# Side-chain variants of a minibinder against the SurA PpiC domain

The target was the PpiC domain of the chaperone SurA from Methylobacillus flagellatus. Its site consisted mostly of loops, bordered by a short stretch of helix and a few strand residues.

Target sequence: VDQTHVRHILIKLSEVVSELEAEQKINSIKERLDHGADFAELARQYSEDASANNGGDLGWTNAGDTVPAFEKAMNALDINEISAPVRTPFGWHIIQVLE

Starting minibinder, 86 residues: MSFTDFARELAKELMELEREYSGKGSEEAHREFLRKMREIYRRFRSRHPDVKGGMAAEFRSTIMSAKSYKEARGFVHALYEEIYPQ

Predicted structure:
């Protein structure tokens, strides 16, 4: 069974952060990553996930360890590839496979 | 219990709770929904301490930080649809 080492950045939806605002924010973060910004630093600064303080690192994941939309996007990535924004029940994610 | 099984059972119980509170508009009912949602989550974690992974932490973060009925209801519906696609 293959494991995937993955990190992500999460922007949550809330009553104060609309779908449009969250989408705009995650798109801005994606653009910065595409221009060489450091993923771990952006995760620490902007991610609303508990992993933020560890650069967004979720560790090694097995099949079934994440929600279907996240897993589908993660499994489509090459090593070191950074995903397009991915929507899940938790909000908007950007995902990167590390190993 | 796998994360997928945990998420499936939690989504089912949370949706059952949401259906019980559907149509109730009082602030008291909304606070009760939030309290009960958190109680359901705590019970699930107590019974299944072996469920791991970063996504398990997202359930805790999202459920415990929800500030309003609308926010919590939105998550419960989104989770249910993700786990039980129609």
């Amino acid at each position: 069974v293959d494991q995937t080492h993955v990190r992500h950045i999460l922007i949550k939806l809330s009553e104060v952060v609309s779908e449009l605002e969250a989408e705009q924010k995650i798109n801005s973060i994606k653009e910065r990553l595409d221009h060489g910004a450091d993923f771990a630093e952006l995760a620490r600064q902007y991610s609303e996930d508990a992993s933020a303080n560890n650069g967004g690192d979720l560790g090694w994941t097995n099949a079934g360890d994440t929600v279907p939309a996240f897993e589908k996007a993660m499994n489509a990535l090459d090593i070191n590839e950074i995903s397009a924004p991915v929507r899940t029940p938790f909000g908007w994610h950007i995902i990167q496979v590390l190993e | 219990m796998s994360f997928t099984d945990f998420a499936r059972e939690l989504a089912k119980e949370l949706m059952e709770l949401e259906r019980e509170y559907s149509g109730k508009g009082s602030e008291e009912a909304h606070r009760e929904f939030l309290r009960k949602m958190r109680e359901i989550y705590r019970r699930f974690r107590s019974r299944h301490p072996d469920v791991k992974g970063g996504m398990a932490a997202e359930f805790r973060s999202t459920i415990m930080s929800a500030k309003s009925y609308k926010e919590a209801r939105g998550f419960v519906h989104a989770l249910y649809e993700e786990i039980y696609p129609q």

Nothing was measured experimentally, and every structure and outcome here was computed.

In the starting model, binder F3 and T4 on helix 1 lay along the target loop from G64 to V67. Helix 3 brought binder M55, E58 and F59 against target F90, while helix 4 reached target P89 and the helical residues P68 and A69. Each candidate was made from and compared with the working design, meaning the best one so far.

## 1. E82F

Predicted binding was greatly reduced by E82F. On helix 4, the binder's glutamate had rested against target V67, P68, A69 and P89 and formed a hydrogen bond to the A69 backbone. Phenylalanine is bulkier and cannot make that bond, which may be why the candidate could not be placed reliably on the target. The starting sequence remained the working design.

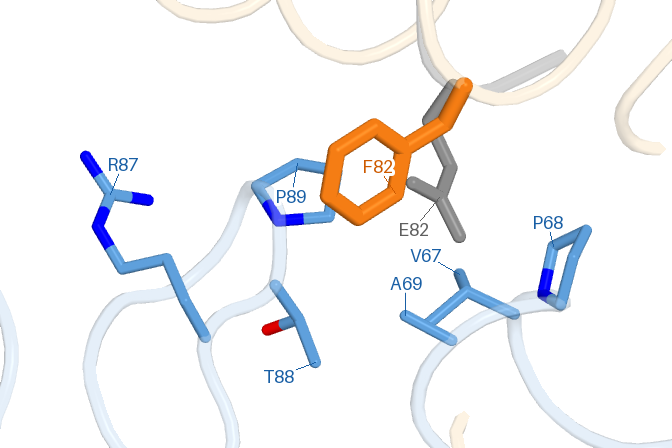
E82F, with the old side chain in gray, the new one in orange, and target V67, P68, A69, R87, T88 and P89 in blue. Dashes in these pictures mark polar contacts in a single prediction; the text counts only contacts that most of the models share.

## 2. F3R

F3R was predicted to be tolerated, with essentially no change in standing. Binder F3 had lain along target G64 to V67, whereas arginine found no lasting partner. The binder shifted, and its T4 lost a hydrogen bond to target G64, among other losses. New contacts, binder M55 with target L58 and binder I83 with target P68, may have compensated. The mutation was not kept.

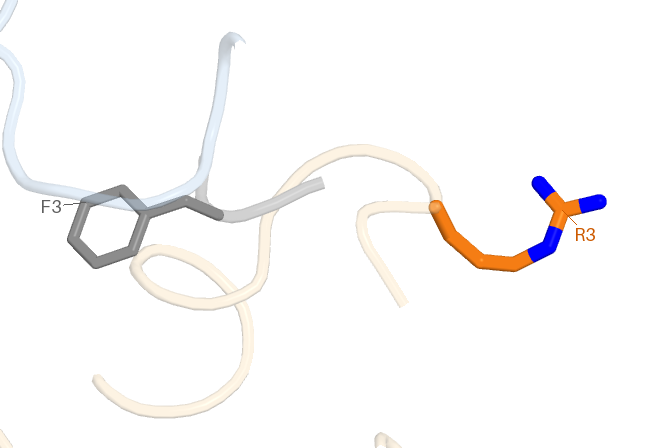
F3R, with the old binder laid onto the new pose.

## 3. F59H/E71N

The F59H/E71N candidate was far inferior by the score and was dropped. Binder F59 on helix 3 had touched target F90, and binder E71 on helix 4 had touched target S14. With both replaced, no dependable binding arrangement emerged. A polar histidine may have been a poor neighbour for the F90 ring, but the two effects could not be separated.

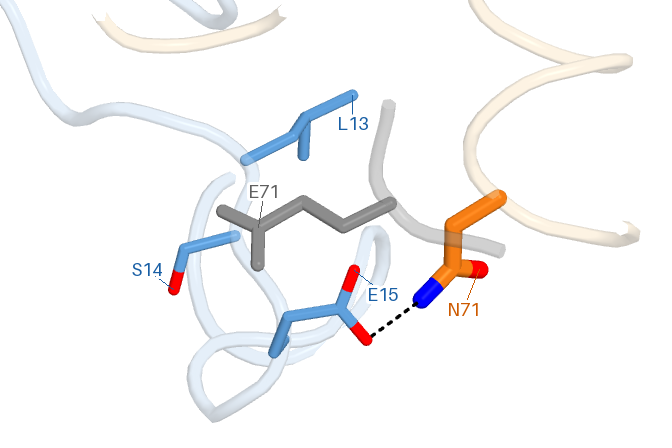
E71N beside target L13, S14 and E15.

## 4. F59V/E82I

Together, F59V/E82I were predicted to be severely damaging, and neither was retained. The binder's position became uncertain. Its new valine may have been too short to reach target F90, and isoleucine could not reproduce the glutamate's hydrogen bond to target A69. Both replacements are also β-branched, a shape that helices tend to accommodate less readily.

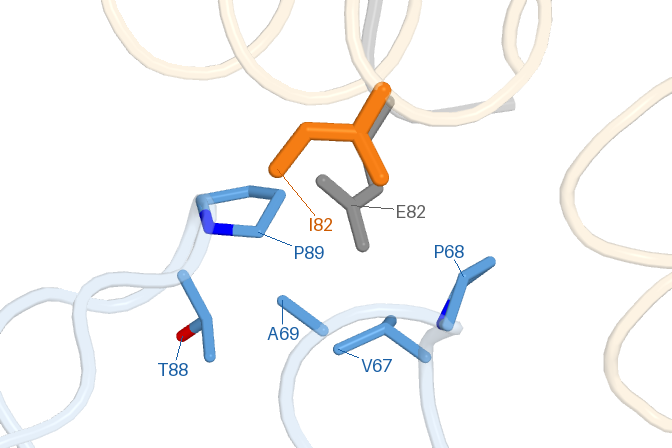
E82I with target V67, P68, A69, T88 and P89.

## 5. M55N/E82I

With M55N/E82I, predicted binding was sharply reduced, so the working design stood. Binder M55 had reached from helix 3 into a largely nonpolar patch formed by target T66, V67, F70 and F90. A short, polar asparagine would probably fill that space poorly. No convincing complex was obtained, although the loss of binder E82 might have been enough to cause that.

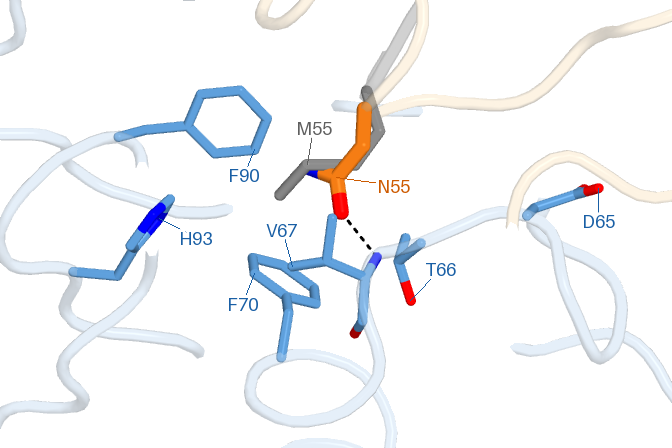
M55N among target D65, T66, V67, F70, F90 and H93.

## 6. F3D/K70R/E82L

The triple mutation F3D/K70R/E82L was markedly inferior by the score and was set aside. Binder F3 had covered target G64 to V67, binder K70 had met target E15, and binder E82 had bonded to target A69. Aspartate may have been repelled by target D65, and leucine offered no side-chain hydrogen bond, but the model was too uncertain to assign blame.

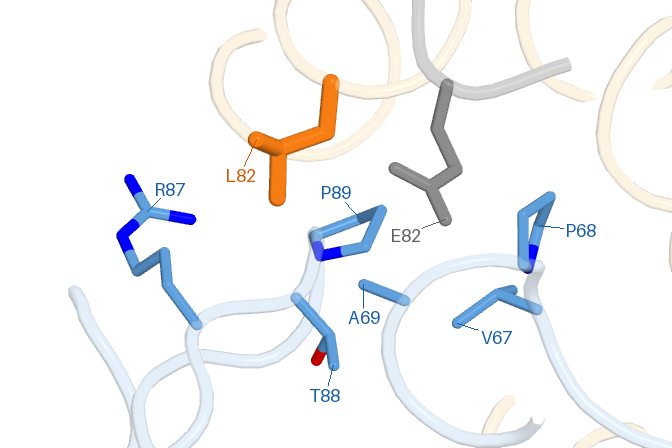
E82L near target V67, P68, A69 and P89.

## 7. F75K/L79F

Predicted binding was reduced for F75K/L79F, which was not carried forward. On helix 4, binder F75 had sat against target P89 and F90, while binder L79 only grazed P89. The candidate had no well-defined placement. Exchanging an aromatic ring for a charge over two nonpolar residues was a plausible cause, though extra bulk at binder position 79 could have contributed.

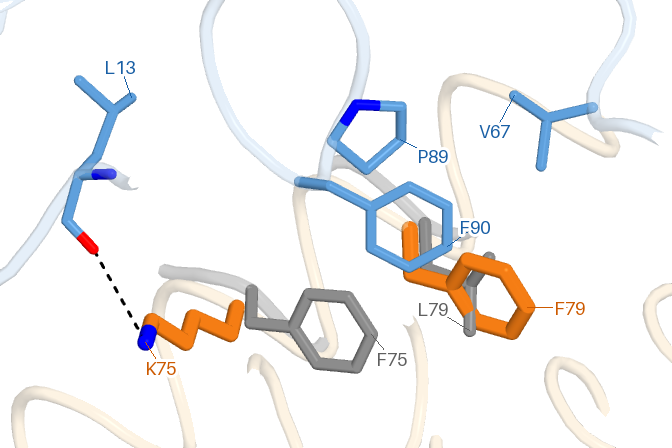
F75K/L79F with target L13, V67, P89 and F90.

## 8. F75R

On its own, F75R was predicted to be highly damaging. The binder, whose ring had covered target P89 and F90, no longer settled into a credible complex. As with lysine, the result suggested that this surface preferred a nonpolar partner to a long cationic one. Binder F75 stayed.

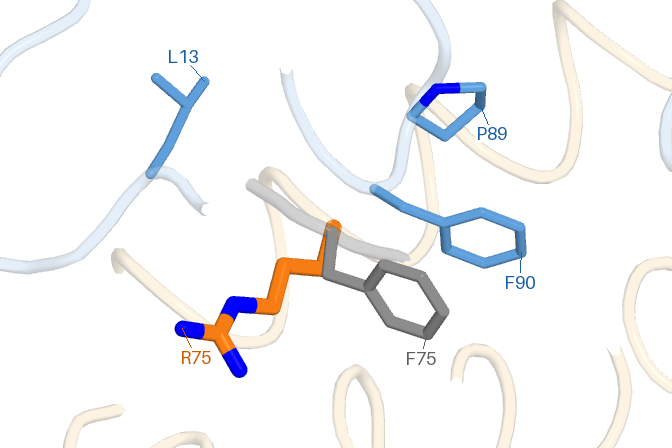
F75R facing target L13, P89 and F90.

## 9. F59L

F59L greatly improved predicted binding and entered the working design. Leucine contacted target F90 just as phenylalanine had, and the contacts that changed lay elsewhere. Binder S2 and T4 closed against target G64, and binder F3 exchanged its packing on G64 for a backbone-to-backbone hydrogen bond. Binder S61 lost its bond to target K12, and binder E71 left target S14.

A smaller side chain that was still nonpolar may have let the whole binder seat more comfortably. Histidine and valine had been tried here only alongside other mutations, so neither offered a clean comparison.

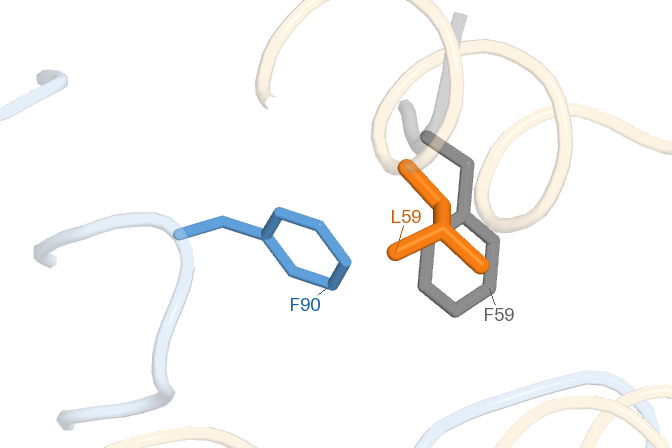
F59L against target F90.

## 10. E82A

E82A was inferior by the score to the new working design and was not adopted. Alanine still touched target P89 but gave up V67, P68 and A69, including the hydrogen bond. Since even a small, helix-friendly residue carried a cost, the glutamate's own interactions appeared to matter. Backbone NH groups at the start of a helix, where target A69 sat, often lack partners and suit a carboxylate.

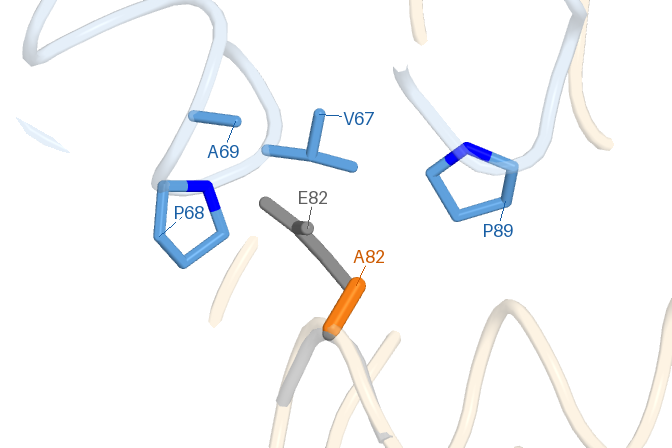
E82A with target V67, P68, A69 and P89.

## 11. F3N

A large reduction in predicted binding followed F3N, and the mutation was discarded. Binder F3 had rested on target D65, T66 and V67 while its backbone bonded to G64. With asparagine, the binding geometry was unresolved. Because arginine had been tolerated in the starting design, asparagine's small size may have mattered more than its polarity.

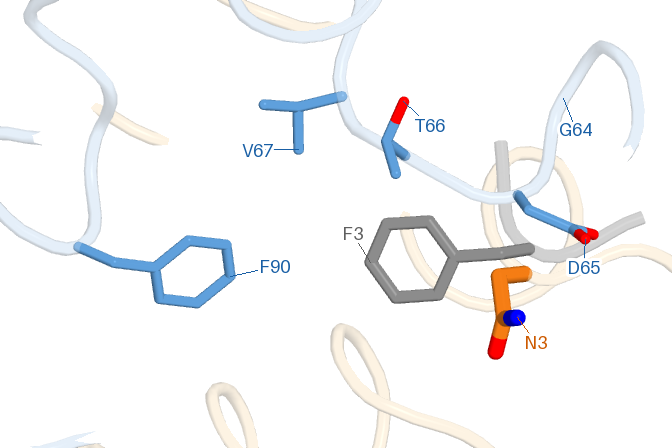
F3N near target G64, D65, T66, V67 and F90.

## 12. M55E/L79F/E82F

The combination M55E/L79F/E82F was predicted to be very damaging and left the working design as it was. It put a charge where binder M55 had met target V67, F70 and F90, enlarged a residue at the edge of target P89, and removed the hydrogen bond to target A69. No trustworthy complex resulted. E82F had already been harmful alone, so little could be concluded about the other two.

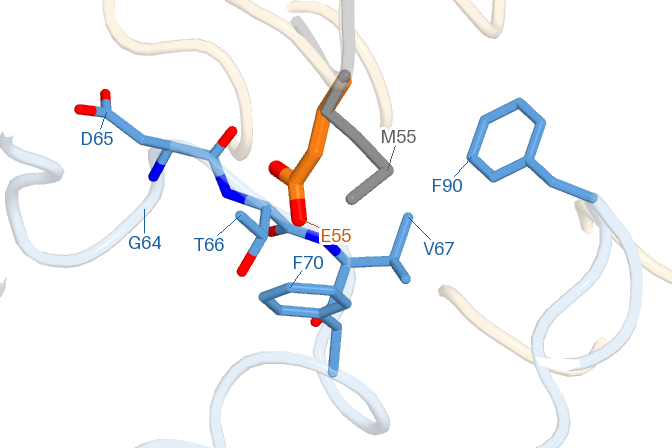
M55E, with the variant laid onto the earlier design's pose, near target T66, V67, F70 and F90.

## 13. S2K/E58L

The S2K/E58L candidate was far superior by the score and became the working design. On helix 3, binder E58 had contacted target L10, K12 and F90, forming a salt bridge with K12 but also lying close to the negative charge of target D49. Leucine kept the L10 and F90 contacts without that repulsion, and binder T62 now reached F90 as well.

In the binder's N-terminal loop, S2 had leaned on target G64, whereas lysine only brushed A63 and G64. Binder T4 lost hydrogen bonds to the backbone of target G64 and T66, and binder M55 lost contact with target V67. Better-matched chemistry at binder position 58 seemed the likelier source of the gain, but neither mutation was tested alone.

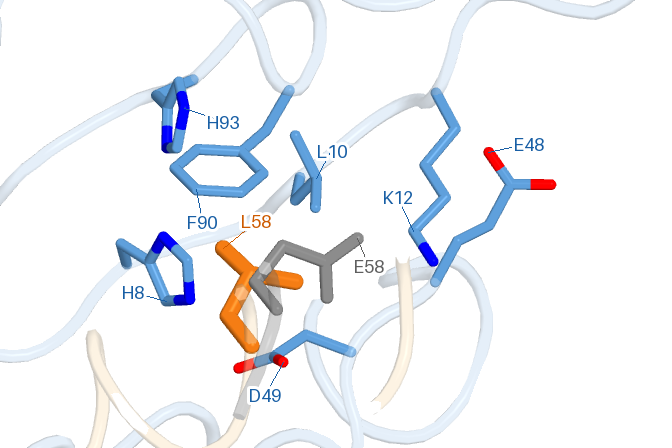
E58L among target residues including L10, K12, D49 and F90.

## 14. F3N

In this newer background, F3N was again predicted to be strongly damaging and was rejected. Asparagine touched target D65 and bonded to its backbone, but it lacked phenylalanine's contacts with T66 and V67 and the backbone pairing with G64. Binder M55 regained target V67 while losing F70, and binder S61 bonded to target K12. The new hydrogen bonds apparently did not replace broad coverage of the loop.

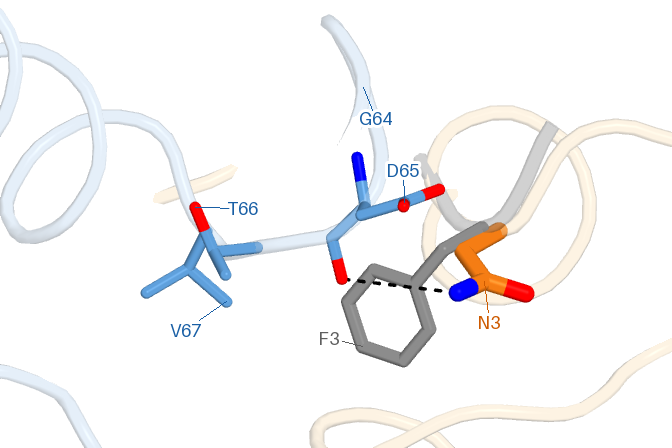
F3N along target G64, D65, T66 and V67.

## 15. A56G/K70E/E82F

Predicted binding was much reduced with A56G/K70E/E82F, and none of the three was kept. Binder F82 lay against target A69, R87, T88 and P89, without the glutamate's hydrogen bond or its contacts with V67 and P68. That fitted the earlier results at this position. Binder position 56 made no persistent contact in either form, and position 70 only skimmed target E15. Even so, glycine could have loosened helix 3, and the new glutamate could have repelled E15.

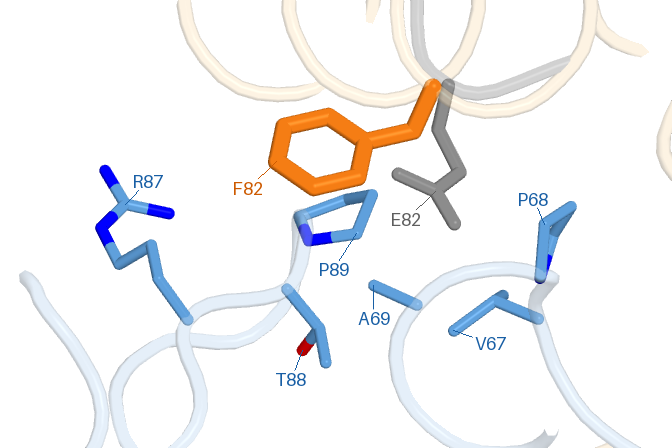
E82F beside target V67, P68, A69, R87, T88 and P89.

## 16. L58F

By the score, binder L58F was far inferior, so leucine was retained. The ring kept contact with target F90 but traded L10 for H8 and D49. Binder T62 came away from target F90, although binder M55 regained target V67. Being nonpolar was evidently not enough here, and the larger, stiffer ring probably fitted less well between L10 and F90.

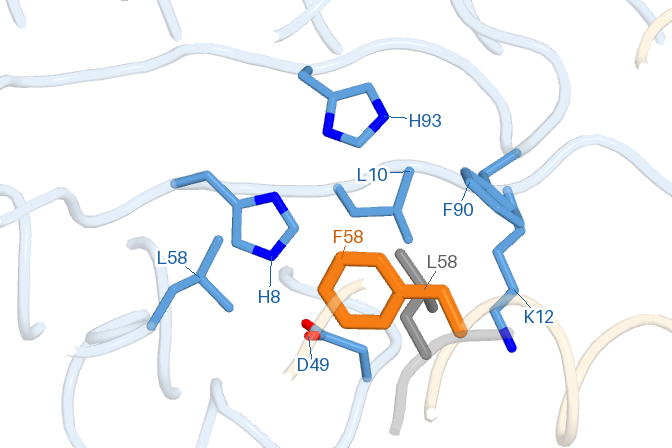
Binder L58F with target residues including H8, L10, D49 and F90.

## 17. R19E/A78R/I83F

R19E/A78R/I83F improved predicted binding, and all three were carried forward. On helix 4, binder A78 had touched only target P89. Arginine kept that contact, extended to target L13 and formed a hydrogen bond to the P89 backbone, despite the nearby positive charge of target R87. Binder F83 rested on target P68, which isoleucine had scarcely reached.

Elsewhere, binder M55 recovered target V67, and binder T62 bonded to target K12. Position 19 on binder helix 1 had no stable target contact before or after. The added reach of helix 4 was a reasonable explanation, though no single mutation could be credited.

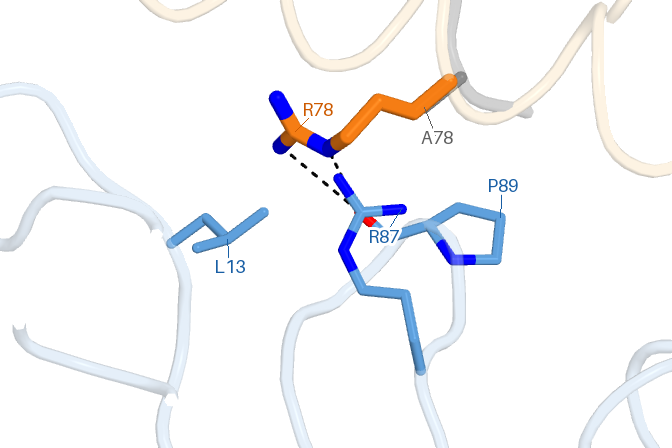
A78R with target L13, R87 and P89.

## The best design and what the predictions favored

Candidate 17 was the best overall. It carried S2K/R19E/E58L/F59L/A78R/I83F, was far superior to the start by the score, and had a confidently modelled interface.

Final sequence: MKFTDFARELAKELMELEEEYSGKGSEEAHREFLRKMREIYRRFRSRHPDVKGGMAALLRSTIMSAKSYKEARGFVHRLYEEFYPQ

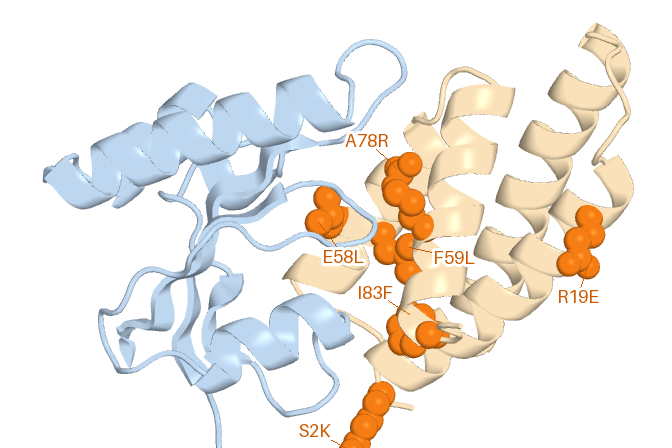
The final complex, with the target in pale blue, the binder in pale orange and side chains that differ from the start as orange spheres.

The predictions favored a fitted nonpolar surface around target P89 and F90, supplied by binder M55, L58, L59 and F75. Leucine was preferred to phenylalanine at both 58 and 59. Methionine at 55 also reached target T66, V67 and F70, although its replacements were only examined together with mutations of binder E82.

Beside this core, the favored designs engaged the target's backbone. Binder F3 and T4 paired with target G64, with the large side chain at position 3 covering the adjoining loop, and binder E82 bonded to target A69. Every candidate that replaced E82 had reduced predicted binding. Binder R78 and F83 extended the interface to target L13 and P68, with support only as part of a combination.

The clearest things to avoid in the binder, according to the predictions, were a nonpolar residue in place of E82, asparagine at 3, a positive charge at 75, and phenylalanine at 58 or 59. With less certainty, the same applied to a polar or acidic side chain at 55.